The target was a HIRAN domain-containing protein from Bacillales: MYSNGDRISEDNHFNDHIQHQVPVRIYLEKNHRDIGYVERVTHSFIKVNSTYYNRGLYTFVSRPGY

The starting antibody Fv, numbered sequentially along each chain, was: VH: EVQLLESGGGLVQPGGSLRLSCAASGFTANSLASSWVRQAPGKGLEWVSAIHINTGNIYYADSVKGRFTISRDNSKNTLYLQMNSLRAEDTAVYYCAKDNIFTATLSFWGQGTLVTVSS VL: DIVMTQSPDSLAVSLGERATINCKSSQSLLLSSLNKYMLAWYQQKPGQPPKLLIYWSSTRQSGVPDRFSGSGSGTDFTLTISSLQAEDVAVYYCQQTLEDPLTFGQGTKVEIK

Computed backbone of the complex, before any changes:
Amino acid sequence: MYSNGDRISEDNHFNDHIQHQVPVRIYLEKNHRDIGYVERVTHSFIKVNSTYYNRGLYTFVSRPGY
Amino acid sequence: EVQLLESGGGLVQPGGSLRLSCAASGFTANSLASSWVRQAPGKGLEWVSAIHINTGNIYYADSVKGRFTISRDNSKNTLYLQMNSLRAEDTAVYYCAKDNIFTATLSFWGQGTLVTVSS
Amino acid sequence: DIVMTQSPDSLAVSLGERATINCKSSQSLLLSSLNKYMLAWYQQKPGQPPKLLIYWSSTRQSGVPDRFSGSGSGTDFTLTISSLQAEDVAVYYCQQTLEDPLTFGQGTKVEIK
Repeated sequence: MYSNGDRISEDNHFNDHIQHQVPVRIYLEKNHRDIGYVERVTHSFIKVNSTYYNRGLYTFVSRPGY
Repeated sequence: EVQLLESGGGLVQPGGSLRLSCAASGFTANSLASSWVRQAPGKGLEWVSAIHINTGNIYYADSVKGRFTISRDNSKNTLYLQMNSLRAEDTAVYYCAKDNIFTATLSFWGQGTLVTVSS
Repeated sequence: DIVMTQSPDSLAVSLGERATINCKSSQSLLLSSLNKYMLAWYQQKPGQPPKLLIYWSSTRQSGVPDRFSGSGSGTDFTLTISSLQAEDVAVYYCQQTLEDPLTFGQGTKVEIK
């Protein structure tokens, strides 16, 4: 179970979010860019809302109960 | 400037094992992952494995899963590839490479080390 | 897996003439968050490791001569060497960097005619 606001960066955590349909909020630096469900995890990108986000540059924050 | 140097290649019988090393010298800024890429004689390039520098997430090509293990030693700035249950089709030059986090491309390559799997 | 297909497999070009190499991906390589195509070109000279030439389909890596240019969009990409030099004899690979596993084209060997 993830708490609201938890930063996620590991593959098993992203896969848990896919499996349990928990959305993530996406930031570039401190600017909110998107919120949605994780669709795909690659070693370079996380796909959310049909968009690939560079997982080394963007920050992903768990939003359970959104 | 980053320099990468592979070692540990050689001749091994099928079913045997080898451990490859990749020593990095210099500072690598803006890299997400280190990778192993191989090239069979006269053939093209095949991505084999990668490890994230910070999180330690690990990735393998299907052709090597269960047989190869990637790891790193941060104190020695060295990347490893433990190769077990080697087969003739694993014969290749093995390169280590580092990506650029912004472009997701393999921006730094070592000179390669040859692995020959033969009876 | 995204399949990368190059054409031709080999190419013979006279010194100073244009060489054109094509690469096709089995699906779009668009990274919509950056509006760039995750397509790279590498040069591999005999006995050497690959060297990055082009990223984002058309951006030259630092230190790469102006005679190398990349173009294309979607699934169709081209590497052009505008005036072939002797040192350009190599095998050229395209690579997609969007999805795992990372995949390369089969390579195009460029020779002097």

All structures and effects on affinity were predicted by computation, and none came from experiment.

The first step, VH H52Y, was expected to reduce affinity sharply. In CDR-H2, the histidine had hydrogen-bonded to the backbone of target H43 and rested against target R55. The variant could not be placed reliably on the target, so crowding by the larger ring was only a possible explanation. The starting design remained the reference.

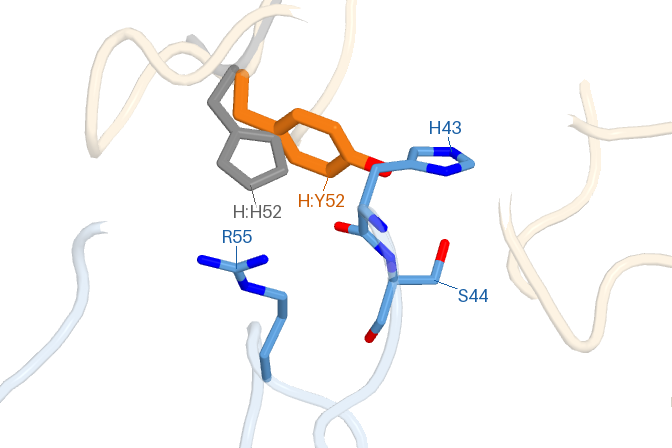
VH H52Y laid onto the earlier pose near target H43, S44 and R55, with the old side chain gray, the new one orange and target residues blue. The close-ups each come from a single predicted structure, whose polar contacts are dashed; some don't hold up in repeat predictions, and the text doesn't count them.

VH N57S, in the same loop, was also expected to reduce affinity and was dropped. The asparagine had touched target D11 and hydrogen-bonded to it. Serine may have been too short to do the same, but the modelled complex was too uncertain to tell.

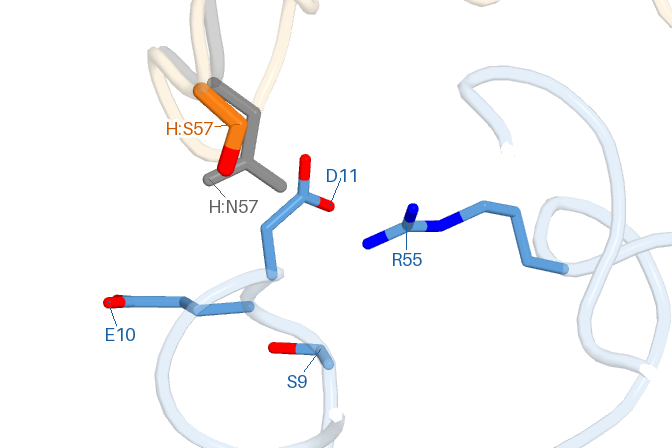
VH N57S with target S9, E10, D11 and R55.

For VH I101V + VL S32K, the prediction was lower affinity. VH I101, in CDR-H3, had lain against target G56 and L57 while its backbone bonded to target N54. VL S32, in CDR-L1, had hydrogen-bonded to target T51. No dependable pose emerged to separate the effects of a shorter hydrophobe and a long cation, and neither was kept.

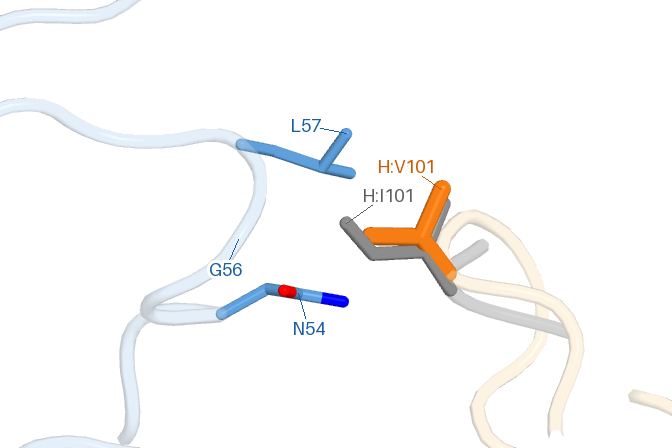
VH I101V beside target N54, G56 and L57.

VH H52L + VL L31N + VL E99D was expected to enhance affinity greatly. VH L52 gave up the histidine's hydrogen bond but packed against both H43 and R55 of the target. VL N31 lost the leucine's contact with target F45, stayed against target Y52 and added a hydrogen bond to its backbone. In CDR-L3, the shorter VL D99 preserved the salt bridge to target R40 and the hydrogen bond to target Y52.

Nearby, VH L32 gained contact with target S44, VH W47 with target H43 and VH Y59 with target T42. VH Y59 stopped packing against target D11, and VL L98 left target F45. The gain could not be assigned to any one mutation, and all three entered the new reference.

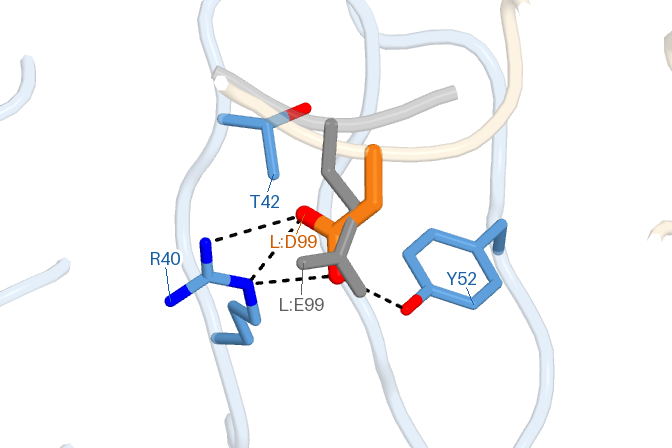
VL E99D with target R40, T42 and Y52.

A large loss of affinity was expected from VH I101D + VL T97V. The aspartate retained the backbone hydrogen bond to target N54 but lost the packing against target G56 and L57, plausibly because a short, charged group suits that nonpolar patch poorly. VL position 97 only grazed target F45 before and after. The pair was discarded.

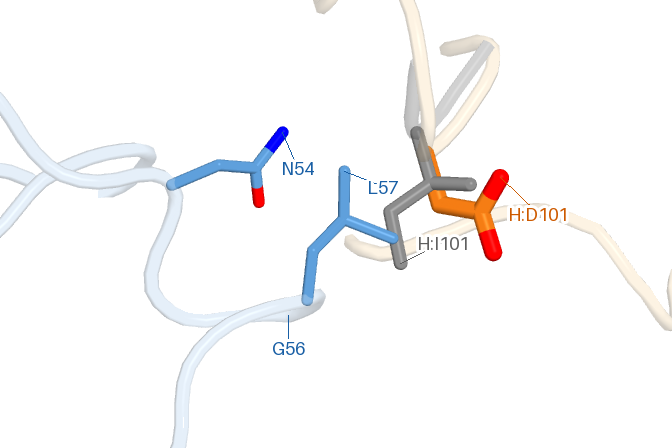
VH I101D near target N54, G56 and L57.

VH N57Y was expected to reduce affinity substantially and was not retained. The ring spread across target D11, T42 and H43, but the asparagine's hydrogen bond to the D11 backbone disappeared. Neighbouring VH Y59 lost its own bond to D11 and its packing against T42, and VH L32 left target S44. New contacts from VH T55 and VH F102 did not compensate, suggesting that the bulky ring disturbed a better arrangement.

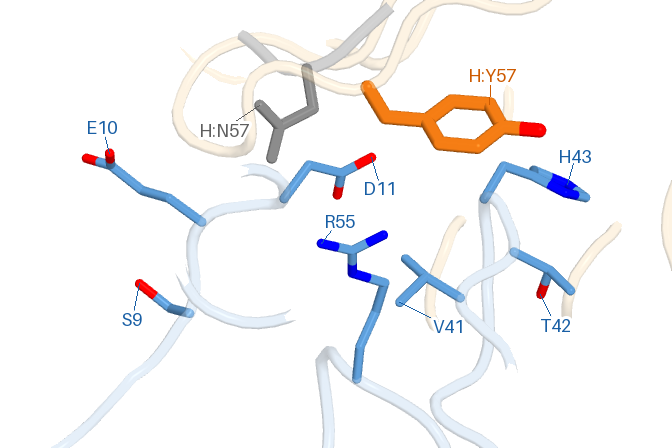
VH N57Y among target S9, E10, D11, V41, T42, H43 and R55.

With VH L52R + VH F102I, expected affinity fell steeply. The arginine bonded to the backbone of target S9, but lost contact with target H43 and brought positive charge close to target R55, a likely source of repulsion. In CDR-H3, VH F102 had rested on target L57, whereas isoleucine merely brushed target N54. VH I101 also lost contact with L57. Either mutation could have been responsible, and the reference stood.

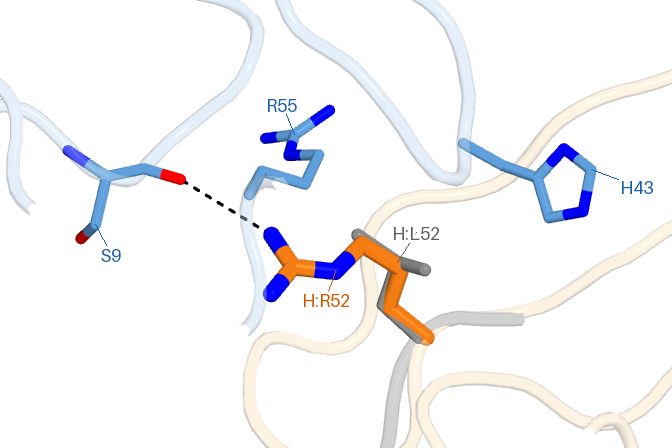
VH L52R with target S9, H43 and R55.

The step VH Y59R + VL D99W was expected to reduce affinity strongly. VH Y59 had hydrogen-bonded to target D11, R55 and the backbone of T42, while lying against T42 and H43. VL D99 had supplied the salt bridge to target R40, which tryptophan cannot form. The variant had no trustworthy pose in which to examine new contacts and was set aside.

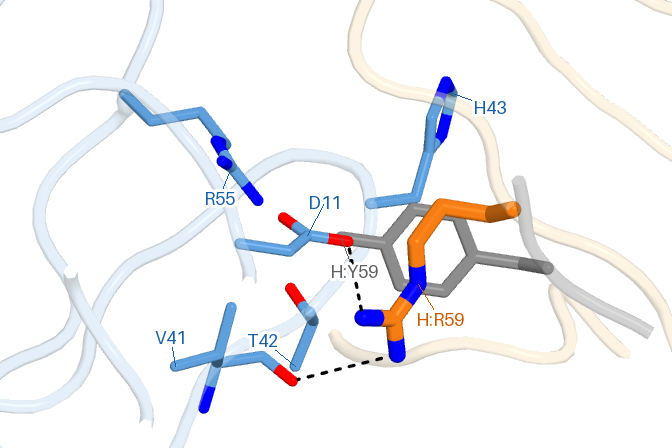
VH Y59R near target D11, V41, T42, H43 and R55.

On its own, VH Y59L carried a large expected loss of affinity and was dropped. Leucine still touched target H43, but all the tyrosine's hydrogen bonds were gone, as was the contact between VH W47 and H43. This position appeared to need the reach and polar hydroxyl of tyrosine as well as its hydrophobic surface.

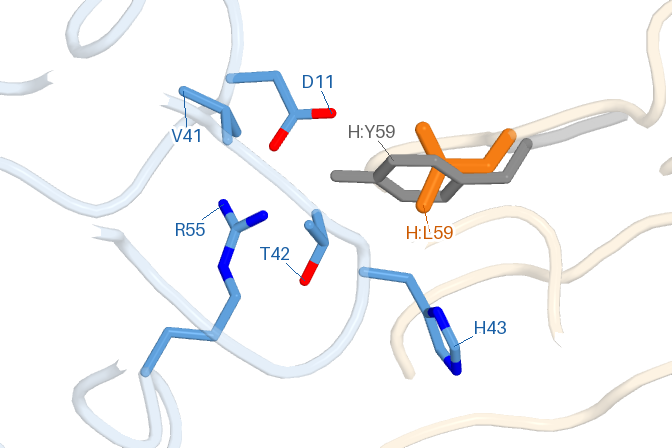
VH Y59L with target D11, V41, T42, H43 and R55.

VH I101E + VL L98M was expected to lower affinity considerably. Like aspartate, glutamate kept the backbone bond to target N54 and lost the packing against target G56 and L57. VL M98 touched target Y52 just as leucine had, while VH W47 lost target H43. The repeated pattern pointed to the acid at VH 101, although it was never tested alone. Neither mutation was carried forward.

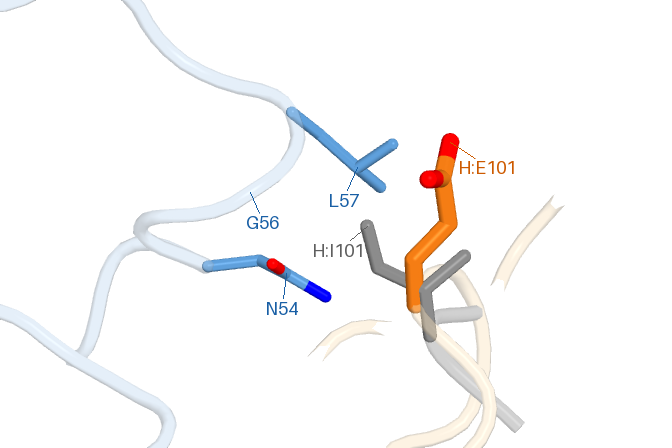
VH I101E beside target N54, G56 and L57.

The conservative pair VL S33T + VL D99E was expected to reduce affinity markedly. Threonine kept the serine's bond to the backbone of target Y52 and its contact with target Y53, and also touched target T51. Glutamate made the same contacts as aspartate. These local contacts did not explain the result, but farther away VH L32, W47 and A104 lost target S44, H43 and F45, respectively. Slightly larger VL side chains may have altered how VH sat. The reference was unchanged.

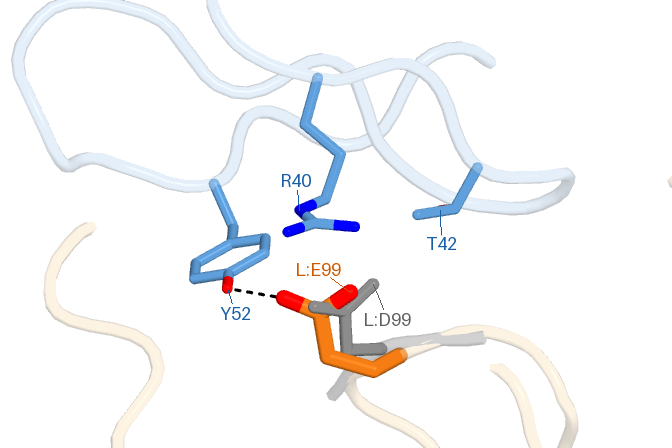
VL D99E with target R40, T42 and Y52.

A large drop in affinity was expected for VH L32V, in CDR-H1, so leucine stayed. It had reached target S44, whereas valine made no lasting contact with the target. The extra length of leucine seemed to matter.

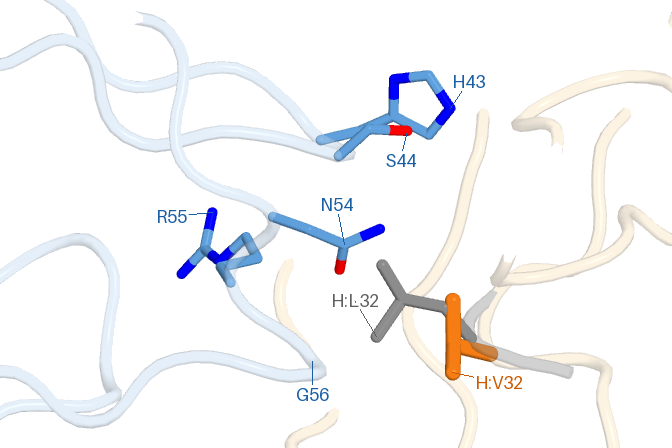
VH L32V near target H43, S44, N54, R55 and G56.

VL N31Y was expected to reduce affinity heavily and was discarded. Tyrosine lay against target F45 and Y52, much as the original leucine had, but gave up the hydrogen bond to the Y52 backbone. VL S33 also lost contact with target Y53. Even beside these aromatic residues, a small hydrogen-bonding group appeared more useful than another ring.

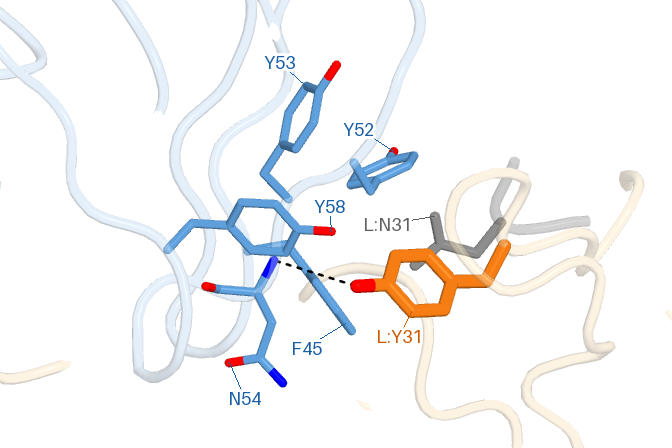
VL N31Y among target F45, Y52, Y53, N54 and Y58.

VH A104T, in CDR-H3, was expected to enhance affinity and became part of the reference. Both residues rested against target F45, so the contacts offered no clear explanation. The somewhat larger threonine may have filled the space more snugly.

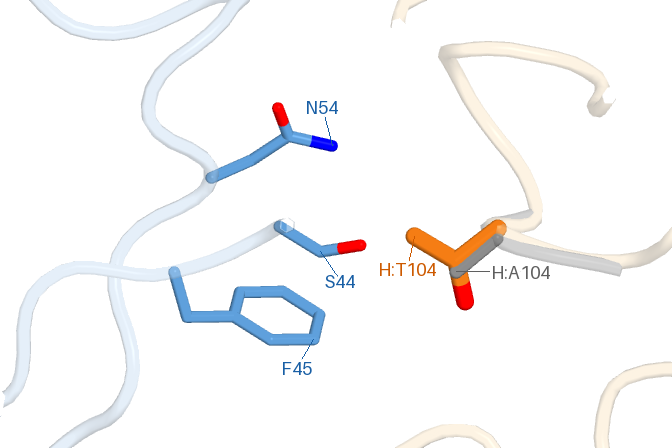
VH A104T with target S44, F45 and N54.

Expected affinity rose with VH N57D + VL S33D. VH D57 kept the bond to the backbone of target D11, touched target E10 and formed a salt bridge with target R55, despite lying near the like charge of D11. VL D33 stayed against target Y53 and exchanged the bond to the target Y52 backbone for a salt bridge with target R33 and a hydrogen bond to target Y58. VH L32, T55 and Y59 gained contact with target R55, S9 and D11, respectively. Pairing acids with arginines probably helped, though their separate shares were unknown. Both joined the reference.

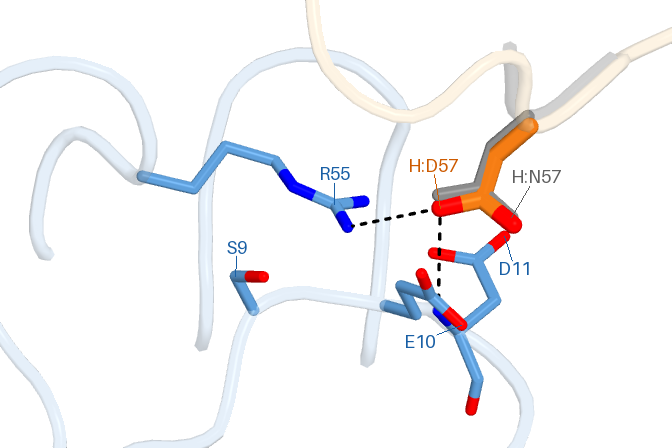
VH N57D with target S9, E10, D11 and R55.

VH L32N + VH T55P + VL D99N was expected to reduce affinity severely and was not kept. VH L32 had touched target S44 and R55, VH T55 had touched target S9 and E10, and VL D99 had engaged target R40 and Y52. None of the replacements held a stable contact. The pose shifted, and VL S32 lost its bond to target T51. Removing packing and a salt bridge together left the individual costs unresolved.

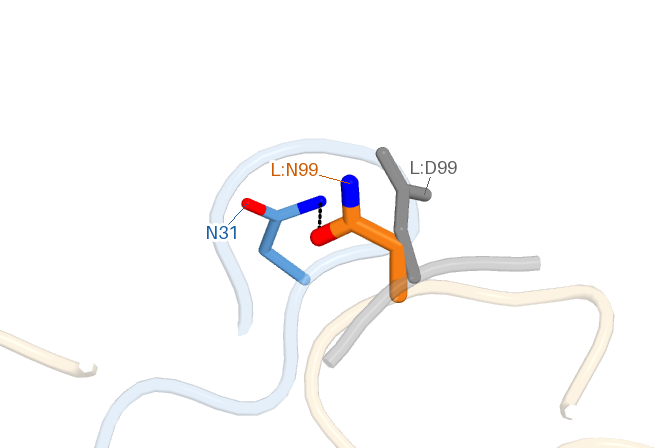
VL D99N near target N31, with the old binder laid onto the new pose.

The best design combined VH H52L + N57D + A104T with VL L31N + S33D + E99D. It had a confidently modelled interface and was expected to bind far more tightly than the starting antibody.

Its sequence was: VH: EVQLLESGGGLVQPGGSLRLSCAASGFTANSLASSWVRQAPGKGLEWVSAILINTGDIYYADSVKGRFTISRDNSKNTLYLQMNSLRAEDTAVYYCAKDNIFTTTLSFWGQGTLVTVSS VL: DIVMTQSPDSLAVSLGERATINCKSSQSLLNSDLNKYMLAWYQQKPGQPPKLLIYWSSTRQSGVPDRFSGSGSGTDFTLTISSLQAEDVAVYYCQQTLDDPLTFGQGTKVEIK

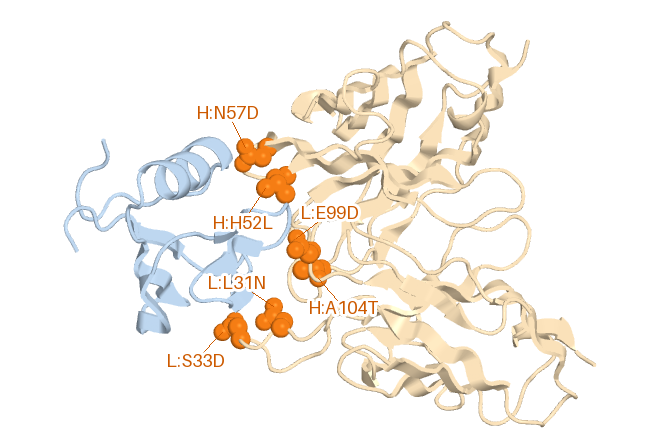
The final complex, with the target pale blue, the binder pale orange and side chains that differ from the start as orange spheres.

Overall, the predictions favored aspartates at VH 57, VL 33 and VL 99, facing target R55, R33 and R40, although each arrived alongside other mutations. Around target D11, T42, H43, S44 and R55, they favored tyrosine at VH 59 for hydrogen bonding and leucines at VH 32 and 52 for packing. Target L57 was best covered by the hydrophobic VH I101 and F102, target F45 by threonine at VH 104, and the target Y52 backbone by asparagine at VL 31. VL S32 bonded to target T51, while the untested VL D100 and L102 held target H43.

The predictions disfavored tyrosine at VH 52, VH 57 or VL 31, and shorter side chains at VH 32, 57 or 59. With less certainty, because these came in combinations, they also argued against acids at VH 101, positive charge near target R55, and lengthening or neutralizing VL D99.